Computational notebook: a minibinder against a Flavobacterium sorting-domain protein

The target is a secretion system C-terminal sorting domain-containing protein from Flavobacterium sp.; the sequence shown may be only one of its domains.

Target sequence: MDGISYYPNPVKEELHLTWNLVANKLVKSIYLHDLNGRVLKTYSNLEHTSSYKISFFDYPQGTYLVVVQYNTNEQKTIKIVKK

Starting binder: QQQQQQQPSPAAMSEEEEDEILDRAIAKFQARIQAAQQQQQGQGNQSAEEAEYLRLFREFMKEYRRLVAERRAKS

Backbone model:
């Protein structure tokens, strides 16, 4: 599987992302986008982490994309619904 | 004396159809990011990496919008 867990979805206030620290595959950055193409937040320097919280408090209802970039040539795009 | 169920022709895109289109566009986006990172030379300059990421993200959004418009034209 993908090795990253996220909850809750739909989100009301905070989205929690968790992953395992695997020596050859670390999360480097996370990007938060809306579906209008805007970059809402960028989080970087995450190689020493195994979790992150993203606040959705100030965002309107809708679908958002959370793009997780690994230190490899991989990335994962997660669809998040804000209610 | 029945209620008038006037059905204008809105963009009758369901959430399931939009989600399917989004998944297809995401798959292309992920492939393009992976290919671009395989062409990387030198270090991870965060500014240059972010610029390339944003360019590819904009191409992904254009593809998503194109697919949505195409689906609406078929309805």

Every structure and every outcome below was computed by a prediction model, and none has been tested at the bench.

1. The first candidate carried one change, Gln37Arg, in the binder's first helix. Gln37 had rested against the target's Asn73. The candidate was predicted to be a stronger binder than the starting design, and it became the current lead. Arg37 lay against target Gln69 and Asn73, and its side chain hydrogen-bonded to the backbone of target Tyr70, Thr72 and Glu74. It also sat near target Lys28, a like charge. The longer side chain's hydrogen bonds probably outweighed that repulsion.

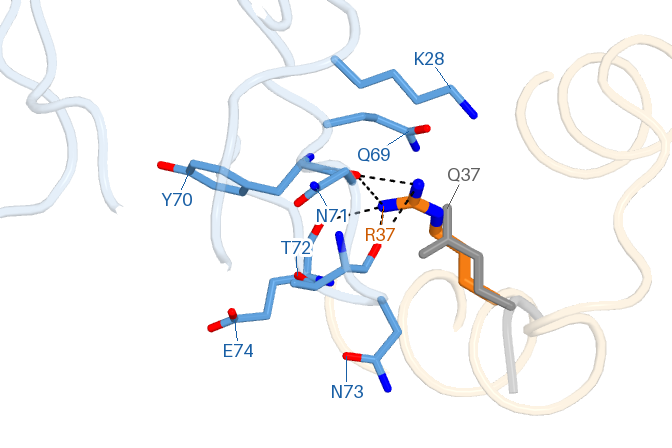
Close-up of Gln37Arg, with the old side chain in gray, the new one in orange and target residues, including Lys28, Tyr70, Asn73 and Glu74, in blue. Only one of the repeated predictions is pictured each time, with dashes for its possible hydrogen bonds; some don't hold up in repeat predictions, and the text doesn't count them.

2. The next change was Arg65Leu, near the end of the binder's second helix. In the current lead, Arg65 made only slight contact with target Leu35 and Asn36. Against the current lead, the change was predicted to leave a poorer binder, and Arg65 was kept. Leu65 held no lasting contact with the target. Leucine's side chain cannot hydrogen-bond, which may matter beside this polar stretch of loop, though the contact lost was small.

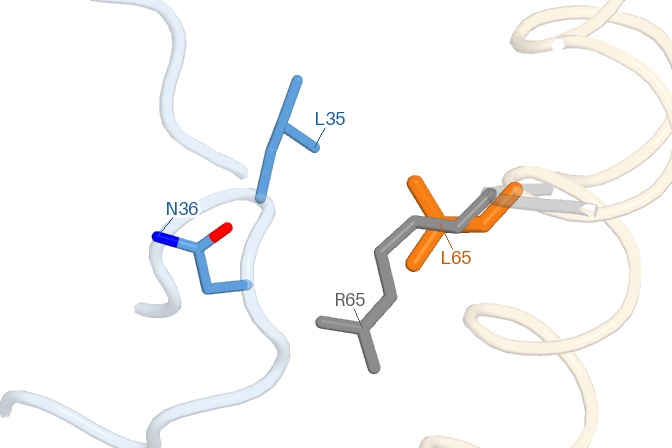
Close-up of Arg65Leu beside target Leu35 and Asn36.

3. Met61Ser changed a second-helix residue that packed against target Leu35, Asn36 and Gly37. The predicted consequence for complex formation was a loss, so Met61 stayed. Ser61 only grazed the same three residues. Elsewhere, binder Ile26 gained contact with target Leu65, Leu54 with Val39 and Phe60 with Leu35, while Gln34 let go of Asn73. Serine is smaller and more polar than methionine, so it probably filled the space against this loop less well.

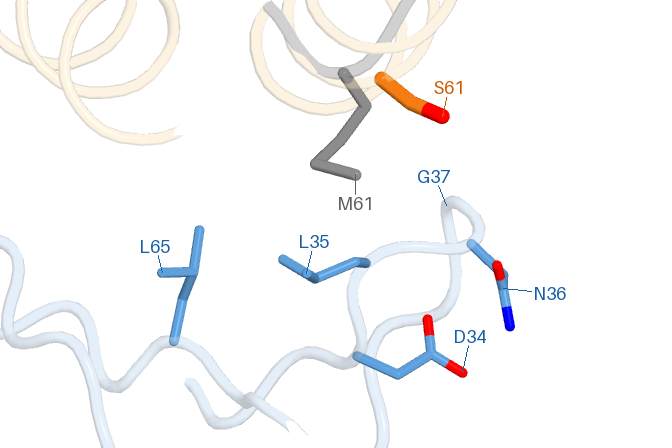
Close-up of Met61Ser near target Leu35, Asn36 and Gly37.

4. This candidate paired Asp19Tyr in the first helix with Tyr53Lys in the second. Asp19 had formed a salt bridge with target Lys79. Tyr53 had packed among target Tyr31, His33, Val67 and Gln69, with a hydrogen bond to His33. Together the changes probably impair binding badly, by the model's estimate, and neither was carried forward. The model found no dependable placement for the binder, so there were no new contacts to read. Losing a negative charge and an aromatic ring could each have hurt; the pair does not separate them.

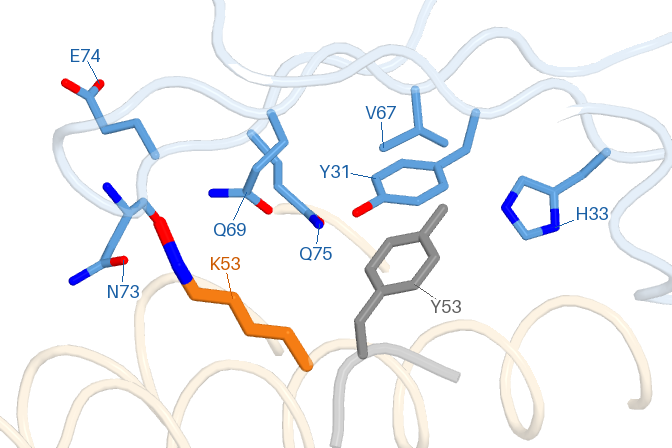
Close-up of Tyr53Lys near target Tyr31, His33, Val67 and Gln69.

5. Tyr64Leu and Arg65Pro were made together, side by side in the second helix. Tyr64 had packed against target Leu35, and Arg65 had lightly touched Leu35 and Asn36. The candidate was predicted to be a much weaker binder than the current lead, which stayed as it was. Its docked position could not be trusted, so the new side chains' contacts are unknown. Proline commonly disrupts helices, which may have contributed, but the share owed to Tyr64Leu is unresolved.

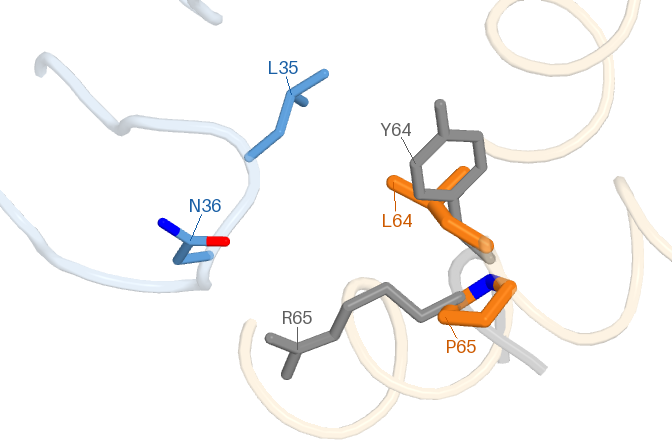
Close-up of Tyr64Leu and Arg65Pro near target Leu35 and Asn36.

6. Two first-helix changes came next, Ile26Lys and Gln34Val. Ile26 had packed on target Thr77 and Lys79, and Gln34 on Asn73. Against the current lead, the pair was predicted to leave a poorer binder, and both were dropped. Lys26 kept contact with Thr77 and hydrogen-bonded to its backbone, while Val34 still rested on Asn73. Binder Glu15 gained a salt bridge with target Lys79, but Asp23 lost its own; Leu22 left Leu35 and Met61 left Asn36. A second positive charge near Lys79 may have been unwelcome, though the changes were not tested apart.

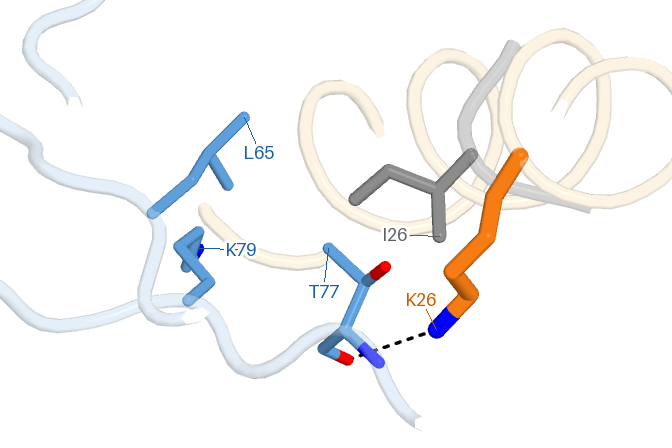
Close-up of Ile26Lys near target Leu65, Thr77 and Lys79.

7. Gln30Thr altered a first-helix residue that packed against target Gln75. The predicted consequence for complex formation was a gain, and Thr30 joined Arg37 in the current lead. The shorter side chain made only light contact with target Gln75 and Thr77. The contacts therefore do not explain the improvement.

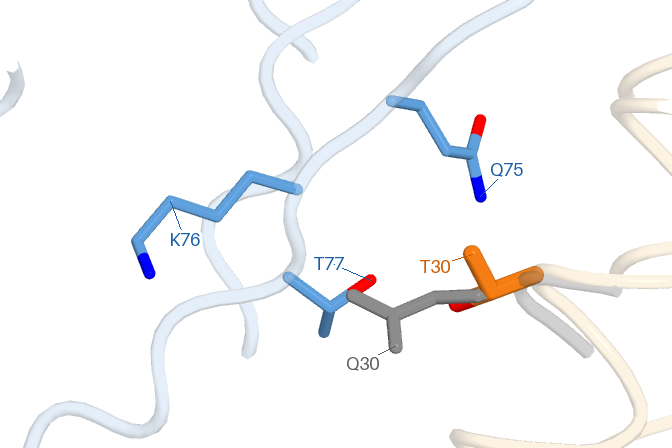
Close-up of Gln30Thr near target Gln75, Lys76 and Thr77.

8. Gln34His and Arg65His were introduced together, one in each helix. Gln34 had packed on target Asn73, and in this lead Arg65's side chain hydrogen-bonded to the backbone of Asn36. The pair probably improves binding, according to the model, and both histidines were carried forward. His34 remained against Asn73, while the side chain of His65 hydrogen-bonded to the backbone of Leu35 instead. One similar contact replaced another at each site, so the contacts show neither why the pair gained nor which change mattered.

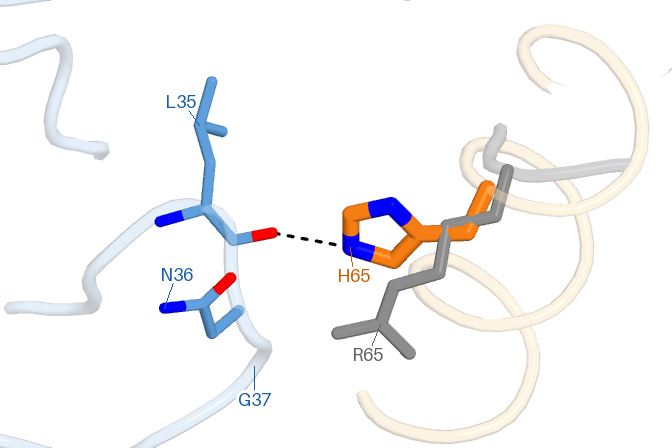
Close-up of Arg65His near target Leu35, Asn36 and Gly37.

9. Thr30Glu revisited the position where threonine only skimmed target Gln75 and Thr77. The candidate was predicted to be comparable to the current lead, which kept Thr30. Glu30 formed hydrogen bonds to Thr77, including one to its backbone. Those extra contacts brought no predicted advantage, and the model gives no clear reason.

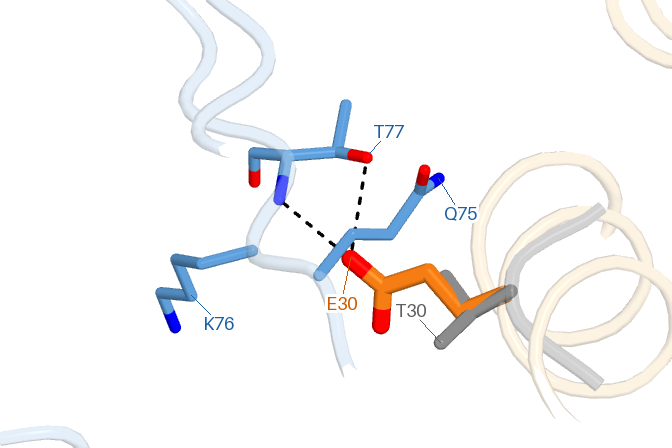
Close-up of Thr30Glu near target Gln75, Lys76 and Thr77.

10. Gly44Ala fell in the loop joining the binder's helices, where Gly44 had no lasting contact with the target. Against the current lead, it was predicted to leave the binder essentially unchanged, and Gly44 was retained. Ala44 did not reach the target either, which fits the flat result.

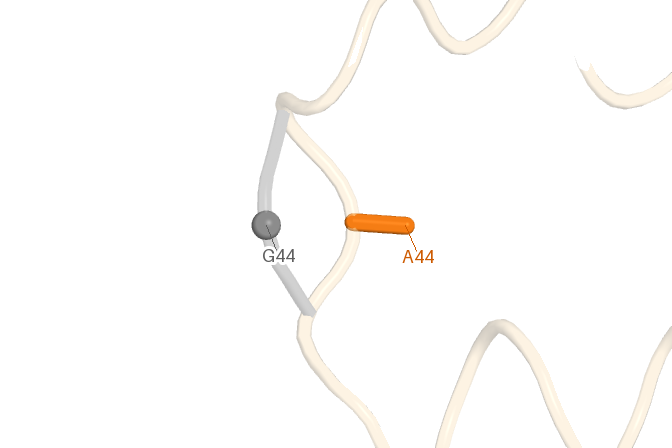
Close-up of Gly44Ala, with the old binder laid onto the new pose and no target residue near enough to be drawn.

11. Asp23Tyr changed a first-helix residue that formed a salt bridge with target Lys79. The predicted consequence for complex formation was a large loss, and Asp23 was kept. No reliable bound arrangement emerged, so Tyr23's contacts cannot be described. The change removed a charge opposite to that of Lys79 and added bulk; either could have contributed.

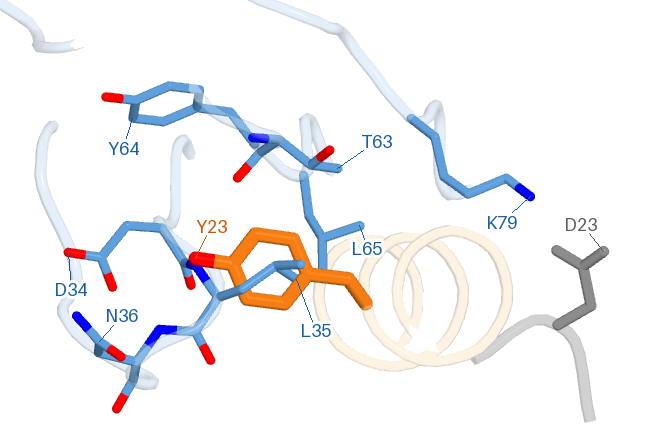
Close-up of Asp23Tyr, with the variant laid onto the earlier design's pose near target Leu35, Leu65 and Lys79.

12. Phe29Gln and Arg37Leu were both in the first helix. Phe29 had packed on target Val67 and Gln75. Arg37 had touched Asn73 and hydrogen-bonded to the backbone of Tyr70, Thr72 and Glu74, despite its like charge near Lys28. Together the changes probably impair binding severely, on the model's reckoning, and the lead was left alone. Gln29 had no lasting target contact, and Leu37 kept only Asn73. Binder Tyr53 exchanged contact with target Gln69 for contact with Gln75. An aromatic contact and several hydrogen bonds disappeared at once, so their separate costs are unknown.

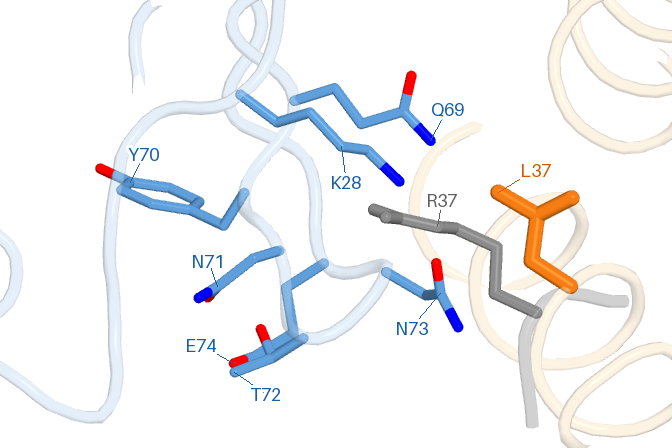
Close-up of Arg37Leu near target Lys28, Tyr70, Thr72, Asn73 and Glu74.

13. Asp23Asn was paired with Phe60Gln in the second helix. Asp23 had its salt bridge to target Lys79, and Phe60 packed against Leu65. The candidate was predicted to bind more weakly than the current lead, and neither change was kept. Asn23 hydrogen-bonded to Lys79, but Gln60 had no steady partner. Binder Ile26 and Met61 gained contact with Leu65, whereas Phe29 lost Gln75 and Glu49 lost its salt bridge with Lys28. Replacing a charged residue and a greasy one with neutral polar side chains plausibly weakened both sites, but the pair leaves their shares open.

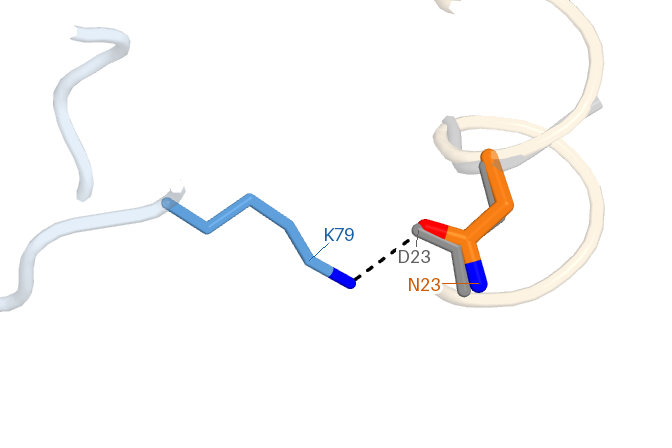
Close-up of Asp23Asn near target Lys79.

14. Gln46Glu lay at the beginning of the second helix, where Gln46 only brushed target Ser44 and Asn45. Against the current lead, it was predicted to leave an equivalent binder, and Gln46 stayed. Glu46 made no lasting contact. So little was touched beforehand that a small effect is unsurprising.

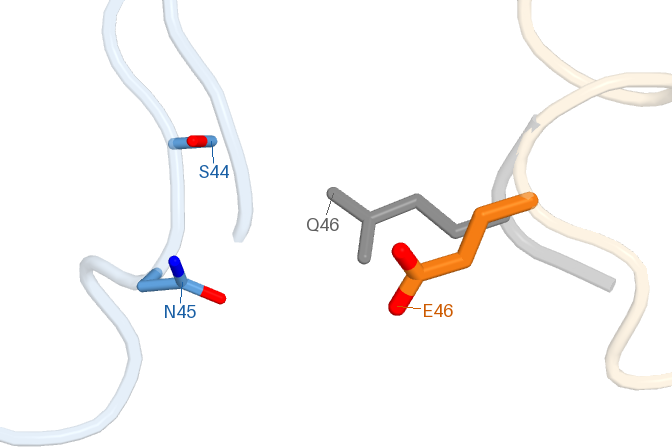
Close-up of Gln46Glu near target Ser44 and Asn45.

15. Leu22Lys and Gln38Leu were combined in the first helix. Leu22 had packed on target Leu35 and Lys79, while Gln38 scarcely met Asn73. The predicted consequence for complex formation was a large loss, and both changes were set aside. The model could not place this binder with confidence, leaving the new contacts undefined. Lysine at position 22 would bring positive charge towards Lys79, a possible cause, but the two changes were not separated.

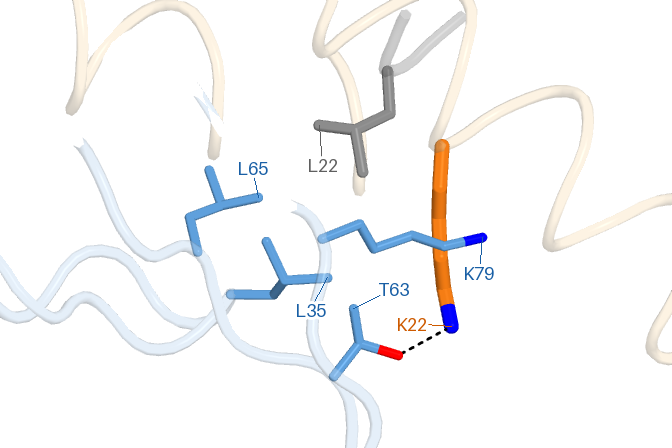
Close-up of Leu22Lys near target Leu35, Leu65 and Lys79.

16. Phe57Leu changed a second-helix residue that packed against target His33, Gly37 and Leu65. Alone, it probably impairs binding, the model suggested, and Phe57 remained. Leu57 kept contact with His33 only. Binder Phe29 also lost Gln75, and Tyr53 lost Gln69. Leucine is smaller and lacks an aromatic ring, so it likely filled this site less completely.

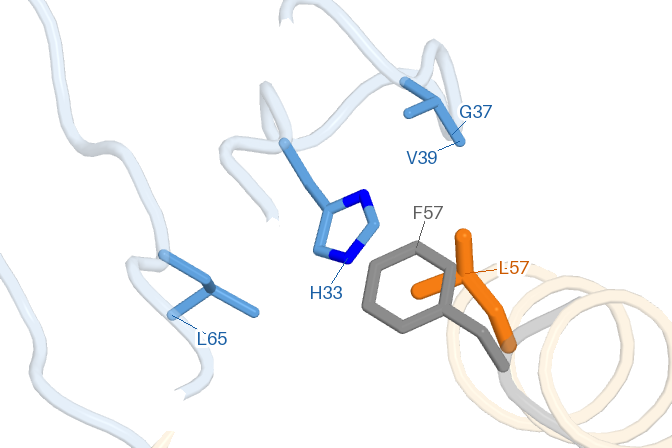
Close-up of Phe57Leu near target His33, Gly37 and Leu65.

17. Gln38Arg returned to the first-helix position that made slight contact with target Asn73. The candidate was predicted to match the current lead, which kept Gln38. Arg38 also touched Asn73 only lightly. The added charge found no evident partner, consistent with the absence of a gain.

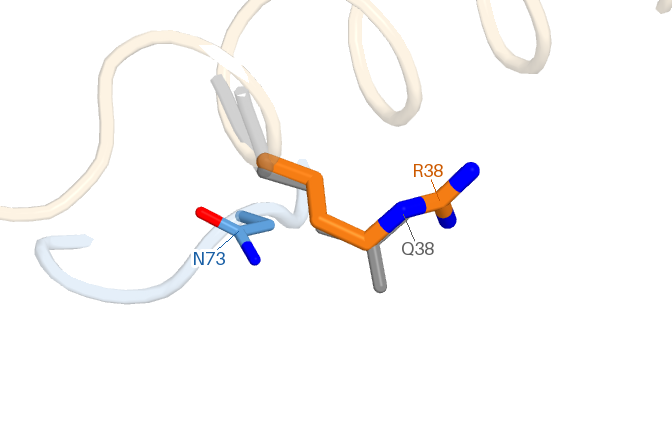
Close-up of Gln38Arg near target Asn73.

18. Thr30Glu and Gln46Glu were then tried together. Thr30 had slight contact with target Gln75 and Thr77, and Gln46 with Ser44 and Asn45. Against the current lead, the pair was predicted to leave the binder no better and no worse, so neither was adopted. Glu30 packed on Gln75 and hydrogen-bonded to Thr77, including its backbone; Glu46 had no steady contact. Again, the contacts added at position 30 did not bring a predicted gain.

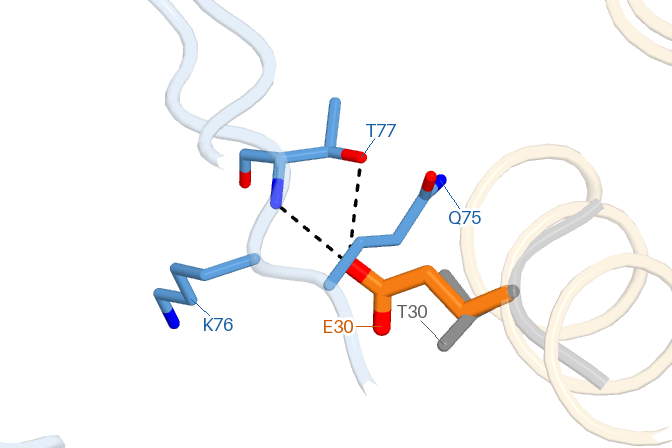
Close-up of Thr30Glu, from the candidate that also carried Gln46Glu, near target Gln75, Lys76 and Thr77.

19. Thr30Glu was next joined by Ser75Gln at the binder's C-terminal end. Thr30 again started with slight contact to target Gln75 and Thr77, while binder Ser75 touched nothing on the target. The predicted consequence for complex formation was no real difference, and the lead stood. Glu30 made the same contacts as in the previous candidate, and binder Gln75 remained clear of the target. A tail residue without contacts would be expected to matter little.

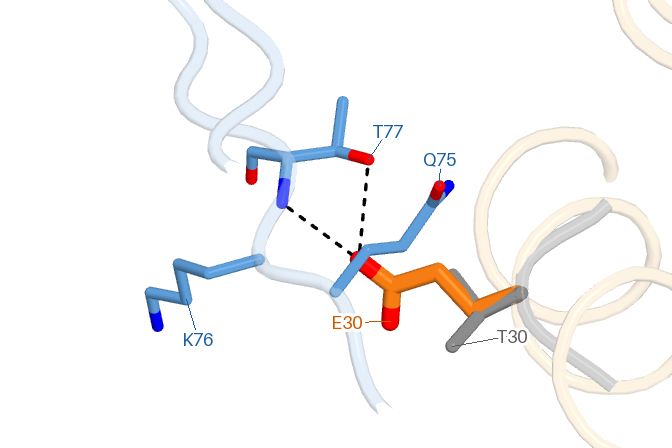
Close-up of Thr30Glu, from the candidate that also carried Ser75Gln, near target Gln75, Lys76 and Thr77.

The best design overall was the lead established with the two histidines. It carries Gln30Thr, Gln34His, Gln37Arg and Arg65His, and was predicted to bind far better than the starting binder, with a confidently modelled interface.

Final binder: QQQQQQQPSPAAMSEEEEDEILDRAIAKFTARIHAARQQQQGQGNQSAEEAEYLRLFREFMKEYHRLVAERRAKS

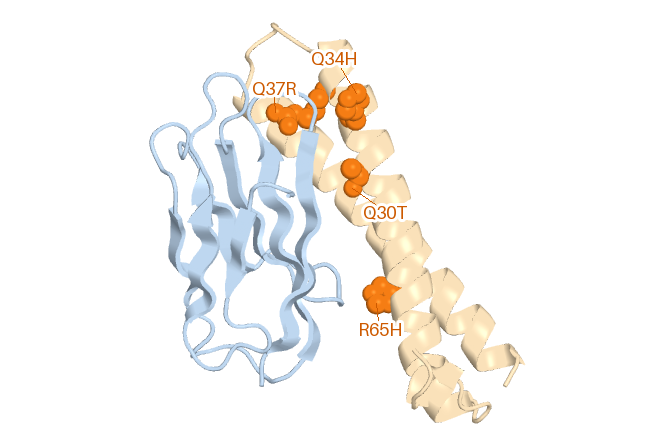
The whole final complex, with the target in pale blue, the binder in pale orange and the side chains that differ from the start as orange spheres.

What this target wants from a binder

The predictions favor a two-helix binder with a greasy, partly aromatic center and charged or polar contacts around it. In the second helix, Phe57 should stay large and aromatic against target His33, Gly37 and Leu65, and Met61 should stay bulky and nonpolar by the Leu35 to Gly37 loop; each was weakened by a single substitution. Tyr53, Phe60, Phe29, Leu22 and Ile26 also line the modelled interface, and polar or charged replacements there accompanied losses. Those replacements always came with a second change, so the case for each is suggestive.

Near target Lys79, the predictions favor negative charge. Asp23 is the better supported position, since tyrosine alone was very costly there; asparagine also lost ground, but alongside Phe60Gln. Asp19 makes a similar salt bridge, though it was tested only in a pair. Adding positive charge nearby is best avoided, again on evidence from paired changes.

Along the target's Tyr70 to Glu74 stretch, a long side chain able to hydrogen-bond to the backbone suits position 37, where arginine alone brought a gain. At position 65, a side chain that can hydrogen-bond to the loop backbone looks preferable to leucine, and proline is a risk. Histidine there improved the design only together with His34, so the credit is shared.

Threonine served better than glutamine at position 30, for reasons the contacts do not show, and glutamate did equally well. Single changes at positions 38, 44 and 46 made little difference, and position 75 appeared similarly tolerant in a pair. The predictions therefore favor protecting the central packing and the Lys79 salt bridges before adjusting the edges, where additional contacts did not reliably bring a gain.